# Design review: a minibinder against the co-chaperone YbbN

Target, YbbN from Micrococcaceae: MSNTEPAAASSRGAVDLSGLGAQNPQDAQVPGAEHAPAAPGGPPPPAAEGATWAASVNQQEFTQLVQVSNTAPVVVSLGTGASPASAKLDATLRELIDGYAGRLVLALVDTDREPAIAQAFRVQQVPAVVALLNGQPVPLFQGDAAPEQIASLLQELLQLGVQHGVTGTVPPFGAPQAEQPVPPLHQEAMDAIDAGDYAGAIAAYRKALAEKPNDDDAQTGLQHVELLQRTAFSDLDSARKAAADNPEGIDEQLAVADLDVLGGHVEDAFARLVSLVGRTAGEDRERVRARLVSLYAVVGAQDERVVKSRQKLARVLF

Starting binder, 66 residues: SNPINYDFEAALRLLEIQNRLESGEPMSEAERQRNIRDAERIRRKFKDDPELVRTADSLLARLRAL

In silico complex, binder last:
């Protein structure tokens, strides 16, 4: 009787929950690879090497994951990047959730960087862990929890998902067919930026461009990191004073424009540099024009402020 | 036993409007007016929530300036 019901048979995907009749213990093969209809009763296939279902998310990615919660429960960890307690909790969550091979997803939210996400969940303190099922929040816990307690809560969450029709699997973040995997050098650059190592990030992007000179993402990434590097030790009030004291000083004017772009004062930065192009000539004009164009790339070619500034720049250049 | 969290749905709608504004893609007049109506409704309904009101007011200013 009950010798035919292995514990693994309780694993069910939204598309194909149990294909093997749960009673084929001789079958070592795991069917139902990526996103495939869940093999009847079989465990999901092993994840690709390095695959993960955990990611740090920004506001745009978060709203996409709310939709993913119609397919598989999304676990949201709200914490701070400076907290060792958050880092330890997130590591435990990632290990456990990756073990479910796409039946759960982990969104790591830094509440200092993403205050609007934190506000949406109304949590009183971090660390806090909340799940999403069908776009609805389900509180899991606040503060610390032992790994065994977290594992039990995740199993309960999966059962609640079954009751609400959320029984699917999703591909891991960065899956080869999931839009585009991040090339290794781009990942190296992104990791270096997260560590504050701008020189390392620049080196990685330049290596990517040496290998593929038309790598537009690496080119844009390089311009962004160079902006971060040249502003890393700058103070906006001091830069504005220096620029006011030296109205024809190219370096001083470029420094204020860089900081204004980072601070969201994009129109002020563009107006400053367009005016400076008009007041300079020769190598000085080319330096200012080249910096302005690099800032257009950082802000985004389709931004209306960039479009308007290009029109103004053309008039000044003639 | 997970009732709909109306506060979360309001906050999520404001996040979606903000994401749409930051996408840089053109917004039709019909879409702009729908986003304004939604943000105004949220502002009125949650008038005692200073963070939702601040967010809604910021988005309304941006939407009305388009």
């Amino acid at each position: 009787m009950s010798n035919t019901e292995p514990a693994a048979a309780s694993s069910r995907g939204a598309v194909d929950l149990s294909g093997l009749g749960a009673q084929n213990p001789q079958d070592a093969q795991v069917p139902g690879a990526e996103h495939a209809p869940a093999a009847p009763g079989g465990p999901p296939p092993p994840a690709a090497e390095g695959a993960t279902w955990a990611a740090s998310v920004n506001q745009q990615e978060f709203t996409q994951l709310v939709q993913v919660s119609n397919t598989a429960p999304v676990v949201v960890s709200l914490g701070t990047g400076a907290s060792p307690a958050s880092a330890k909790l997130d590591a435990t969550l990632r290990e456990l959730i990756d073990g479910y091979a796409g039946r759960l997803v982990l969104a790591l939210v830094d509440t200092d960087r993403e205050p609007a996400i934190a506000q949406a969940f109304r949590v009183q303190q971090v660390p806090a862990v909340v799940a999403l099922l069908n776009g609805q929040p389900v509180p899991l816990f606040q503060g610390d929890a032992a790994p065994e307690q977290i594992a039990s809560l995740l199993q309960e969450l999966l059962q609640l998902g079954v009751q609400h029709g959320v029984t699917g699997t999703v591909p891991p973040f960065g899956a080869p067919q999931a839009e585009q995997p991040v090339p290794p050098l781009h990942q190296e650059a992104m990791d270096a930026i997260d560590a504050g190592d701008y020189a390392g990030a620049i080196a990685a992007y330049r290596k990517a461009l040496a290998e593929k000179p038309n790598d537009d993402d690496a080119q844009t990434g390089l311009q962004h990191v160079e902006l971060l590097q040249r502003t890393a030790f700058s103070d906006l009030d001091s830069a504005r004073k220096a620029a006011a004291d030296n109205p024809e000083g190219i370096d001083e004017q470029l420094a204020v424009a860089d900081l204004d772009v980072l601070g969201g004062h994009v129109e002020d930065a563009f107006a400053r540099l367009v005016s400076l192009v008009g007041r300079t000539a020769g190598e000085d004009r080319e330096r200012v024009r080249a910096r302005l164009v690099s800032l257009y790339a950082v802000v985004g070619a389709q931004d209306e402020r960039v479009v308007k500034s290009r029109q103004k720049l053309a008039r000044v250049l003639f | 036993s997970n009732p709909i969290n109306y506060d979360f749905e309001a906050a999520l709608r404001l996040l979606e409007i903000q994401n749409r504004l930051e996408s840089g893609e053109p917004m039709s007049e019909a879409e702009r007016q729908r986003n304004i109506r939604d943000a105004e409704r949220i502002r009125r309904k949650f008038k005692d929530d200073p963070e939702l009101v601040r967010t809604a007011d910021s988005l309304l200013a941006r939407l009305r300036a388009l």

The site combined the target's helical stretches around Gln59–Val66 and Ala116–Phe121 with strand residues Leu132, Gln136 and Pro137. The binder's first helix lay across this surface, while a binder loop reached the target's Arg122. All structures and binding changes described here were computed, not measured.

## 1. D7A and E9N

Predicted affinity after D7A and E9N stood far above that of the starting binder. In the first helix, Asn9 hydrogen-bonded to the target's Gln136, which Glu9 had only grazed, while position 7 brushed the target's Arg122 before and after. The new bond plausibly helped, but the binder also shifted and shed negative charge, and neither mutation was tested alone. This mutant became the baseline.

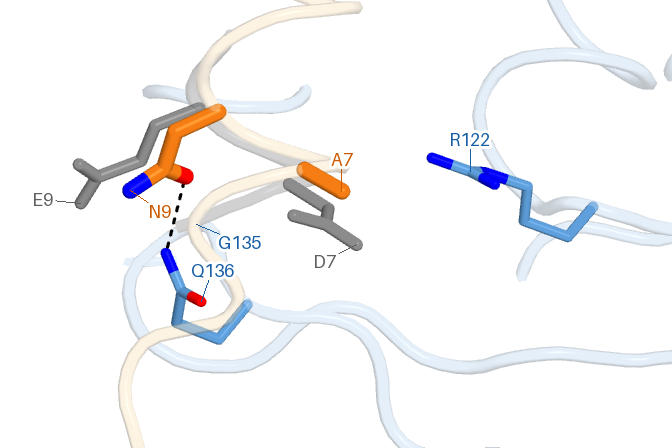
E9N and D7A beside target Arg122, Gly135 and Gln136, with old side chains gray, new ones orange and target residues blue. In every panel, a dashed line is a polar contact in that particular model; the text counts only contacts that most of the models share.

## 2. Q18D

The binder with Q18D was predicted to outbind the baseline. Both glutamine and aspartate at this first-helix position hydrogen-bonded to the target's Gln59. A shorter, charged acceptor may have suited that amide better, with less flexibility to lose. Q18D was carried forward.

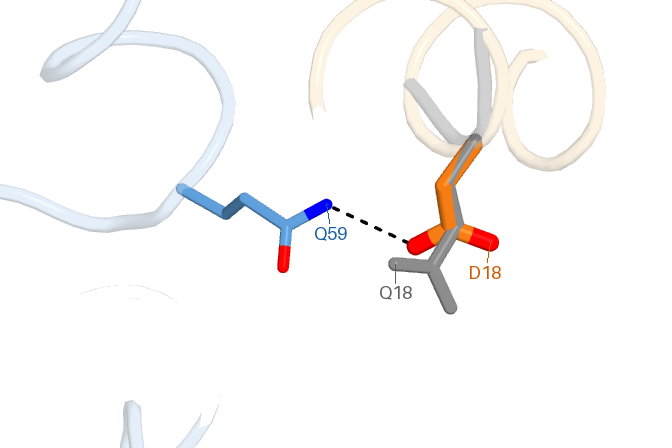
Q18D beside target Gln59.

## 3. D49Y

The D49Y mutant engaged the target less strongly than the baseline did, as modelled. Asp49, in a binder loop, had formed a salt bridge with the target's Arg122, whereas tyrosine merely rested against it. Packing apparently could not replace the charge pairing, so Asp49 stayed.

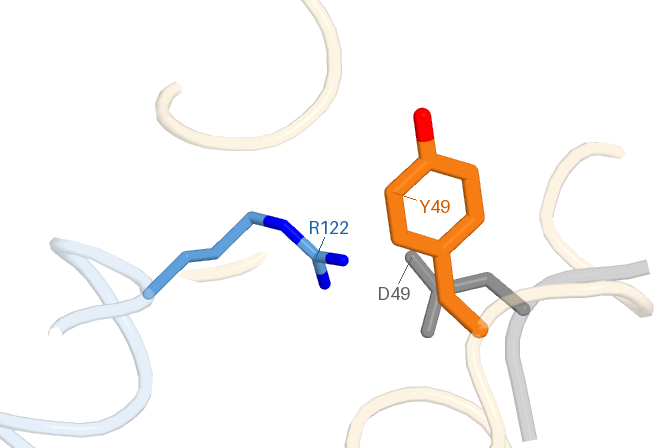
D49Y beside target Arg122.

## 4. S1T and E25L

What S1T and E25L produced was essentially unaltered predicted binding. The binder's first residue still skimmed the target's His164, and loop residue Leu25 gained contact with the target's Arg12. Meanwhile, binder Asn19 lost its hydrogen bond to the backbone of target Gln59. These changes may have cancelled or mattered little, and neither mutation was kept.

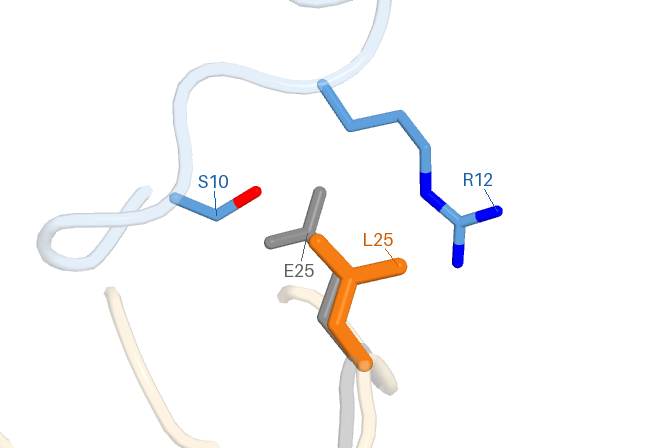
E25L with target Ser10 and Arg12.

## 5. E51Q

Adding E51Q was expected to make binding little different. In the binder's third helix, glutamine settled against the target's Gln119, which glutamate had scarcely reached. The closer contact brought no evident benefit, and the baseline stood.

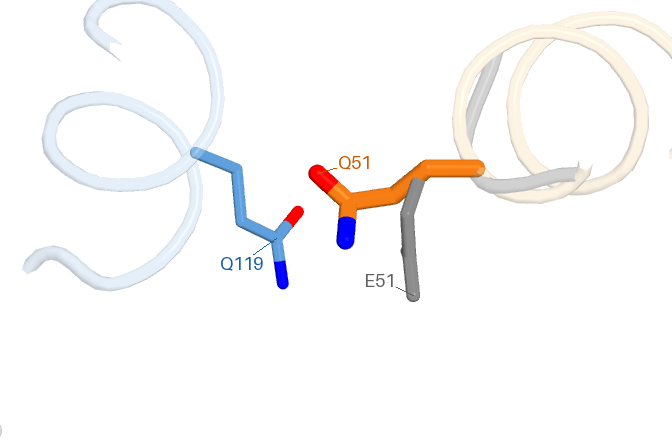
E51Q beside target Gln119.

## 6. I4E and N19T

Computed affinity after I4E and N19T fell far below the baseline's. Asn19, in the first helix, had hydrogen-bonded to the target's Gln59 and Thr63. Threonine kept a bond to Gln59 but lost the packing against it, along with the bonds to its backbone and to Thr63. Loop position 4 gave up a faint contact with target Gln136, and binder Asn2 let go of target Leu133 and His164. Threonine's shorter reach was a plausible cause, though I4E could have contributed. Both were dropped.

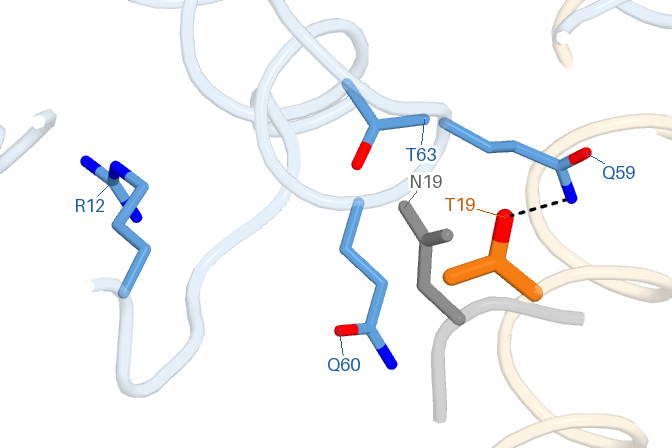
N19T with target Gln59, Gln60 and Thr63.

## 7. S23Q

The binder with S23Q roughly matched the baseline in predicted binding. Neither side chain at this first-helix position made lasting contact with the target, which probably explained the indifference. Ser23 was retained.

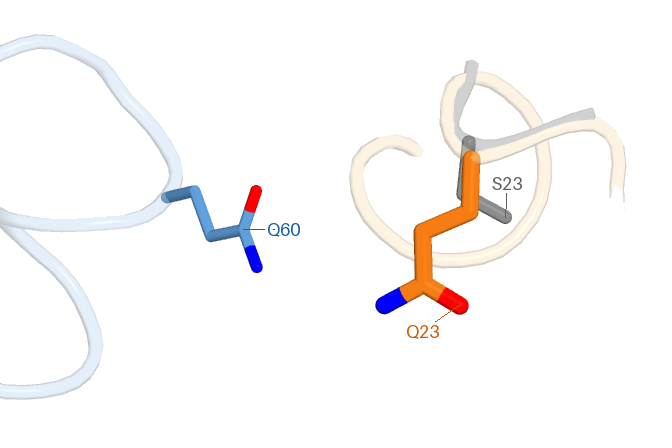
S23Q with target Gln60.

## 8. N19D

The N19D mutant was modelled as engaging the target far less strongly than the baseline did. Aspartate still hydrogen-bonded to the target's Gln59 and Thr63, but lost the packing and backbone bond with Gln59, while binder Glu16 came away from Thr63. Mutant 4 had lost that backbone bond harmlessly, so the likelier cause was poorer fit against Gln59 or a charge replacing the neutral amide. Asn19 stayed.

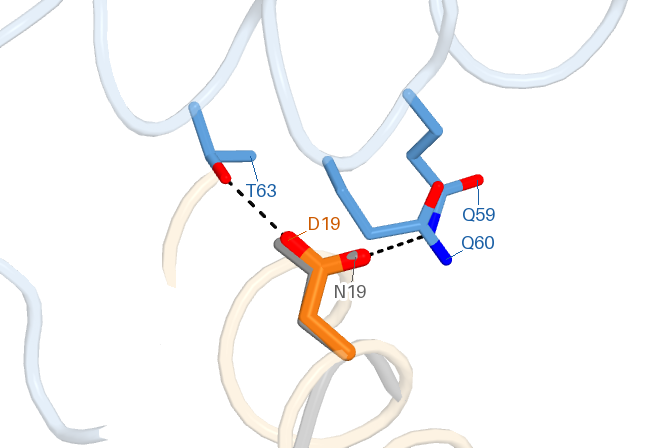
N19D with target Gln59, Gln60 and Thr63.

## 9. N9Q and E25K

N9Q and E25K produced about the same computed binding as the baseline. Binder Gln9 hydrogen-bonded to the backbone of the target's Gly135 instead of to Gln136, suggesting that either partner could serve. Loop position 25 remained free of the target, and binder Leu12 lost contact with target Thr63. Neither mutation was adopted.

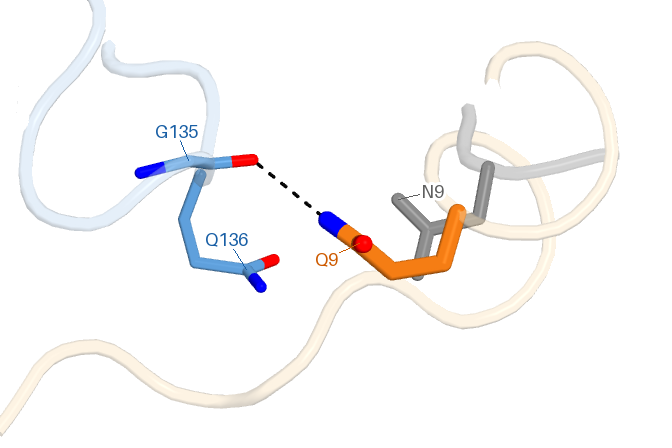
N9Q beside target Gly135 and Gln136.

## 10. N9V and L21F

Adding N9V and L21F was predicted to make binding much weaker. Valine's side chain, unable to hydrogen-bond, only brushed the target's Gln136, and binder Asn2 again lost target Leu133 and His164. Position 21, in the first helix, had no stable target contact either way. This pointed to the missing polar bond at position 9, without clearing L21F. The baseline was unchanged.

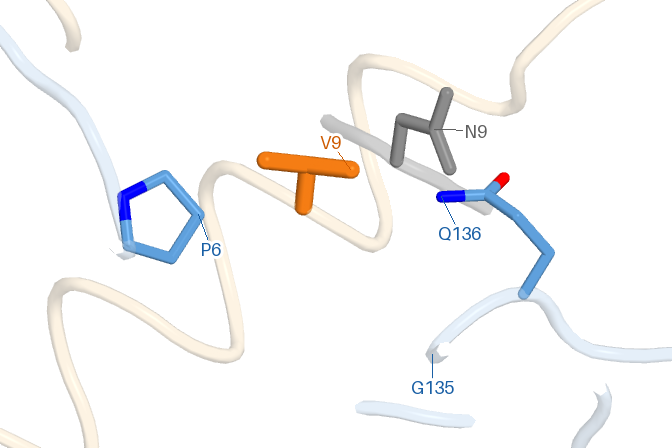
N9V with target Gly135 and Gln136.

## 11. F8I and M27L

Modelled affinity after F8I and M27L stood far below the baseline's. Phe8, in the first helix, had nestled among the target's Ala120, Phe121, Leu132 and Pro137. Isoleucine reached only Phe121 and Pro137, and binder Asn2 also lost its contacts. Since loop position 27 stayed off the interface, an underfilled hydrophobic patch seemed the likelier explanation. The pair was discarded.

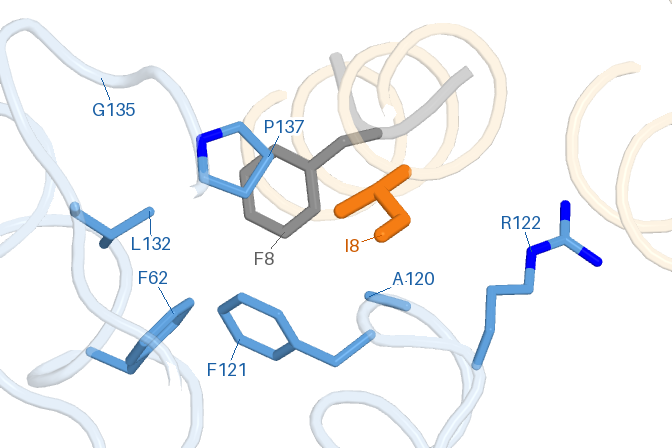
F8I with target Ala120, Phe121, Leu132 and Pro137.

## 12. L12V and L14F

The binder with L12V and L14F was computed to outbind the baseline. In the first helix, Val12 kept the target's Val66 but released Thr63, which binder Leu15 now met, and Phe14 found no regular target partner. Binder Asn2 lost its hydrogen bonds to target Leu133 and His164. The contacts did not explain the gain, since Leu15 had also reached Thr63 in poorer mutants. Both mutations entered the baseline.

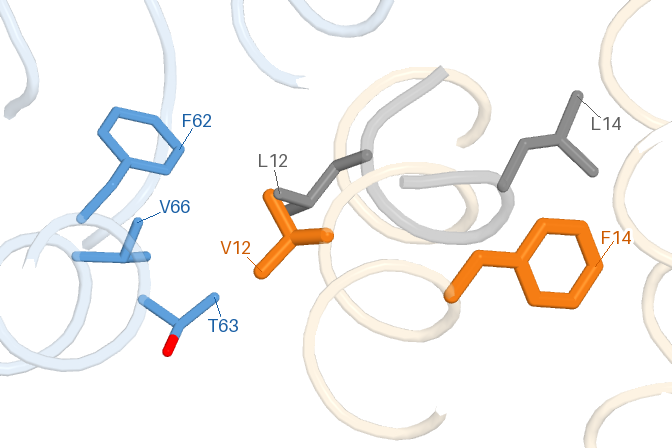
L12V and L14F with target Phe62, Thr63 and Val66.

## 13. N5D

The N5D mutant was predicted to engage the target about as strongly as the baseline did. This loop residue still lay against the target's Pro137 and hydrogen-bonded to Gln136. That bond used the binder's backbone, perhaps explaining why the added charge mattered little. Asn5 was retained.

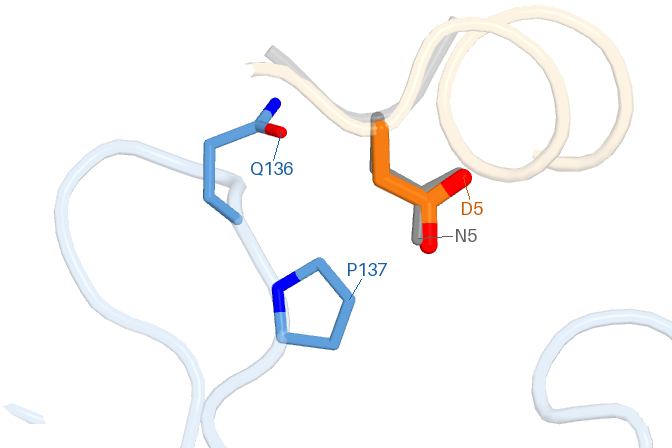
N5D beside target Gln136 and Pro137.

## 14. F8S and L15E

What F8S and L15E produced was far weaker predicted binding. No reliable bound arrangement emerged, so new contacts could not be assigned. Binder Phe8 had covered the patch around target Phe121, and Leu15 had lain against target Gln59, Phe62, Thr63 and Ala116. A small polar residue and a charged one presumably dismantled this hydrophobic core, in unknown shares. Neither was kept.

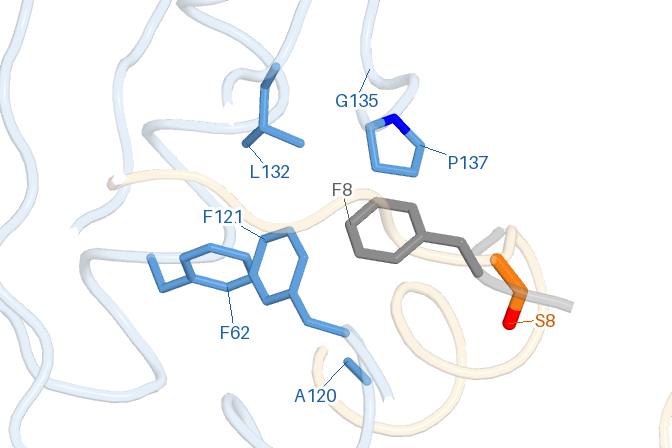
F8S laid onto the baseline's pose, with target Phe62, Ala120, Phe121, Leu132 and Pro137.

## 15. N5P

Adding N5P was expected to weaken binding relative to the baseline. The binder took a different pose, and position 5 lost both its backbone bond to target Gln136 and its contact with Pro137. Proline's missing backbone NH or its rigid ring may have been responsible. Asn5 stayed.

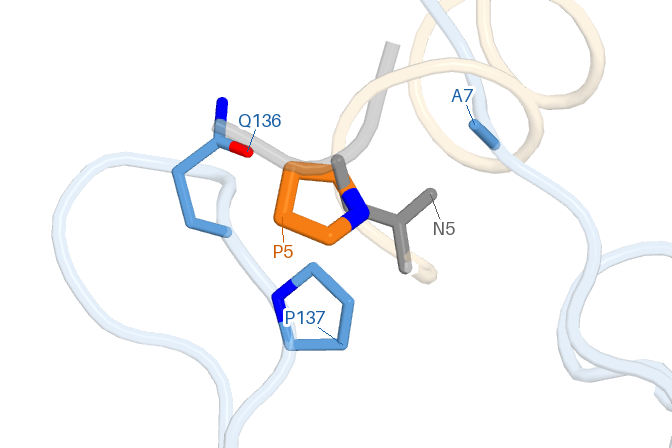
N5P with target Gln136 and Pro137.

## The final design and what the target favored

Mutant 12 was the best overall, carrying D7A, E9N, L12V, L14F and Q18D. Its interface was modelled with confidence, and its predicted binding far exceeded the starting binder's.

Final sequence: SNPINYAFNAAVRFLEIDNRLESGEPMSEAERQRNIRDAERIRRKFKDDPELVRTADSLLARLRAL

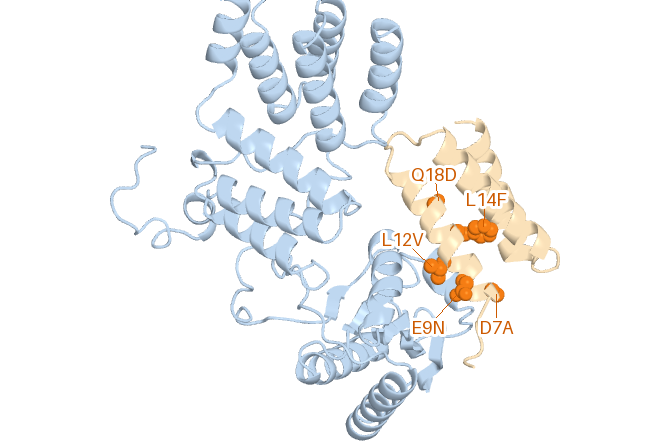
The final complex, with the target pale blue, the binder pale orange and side chains that differ from the start as orange spheres.

The predictions favored a first helix with a hydrophobic face: an aromatic Phe8 against the target's Phe121 patch, Ala11 on target Ala120, a compact Val12 on target Val66, and Leu15 against target Phe62 and Ala116. Around that face they favored polar partners: an amide at binder position 9 near target Gly135 and Gln136, Asp18 and a neutral Asn19 at target Gln59, and Asp49 paired with target Arg122. Ala7, Val12 and Phe14 were supported only as members of paired mutations.

The predictions disfavored proline at binder position 5, aspartate at 19 and tyrosine in place of the salt bridge at 49. On the less direct evidence of double mutants, they also argued against shrinking Phe8, charging Leu15, or placing valine at 9 or threonine at 19.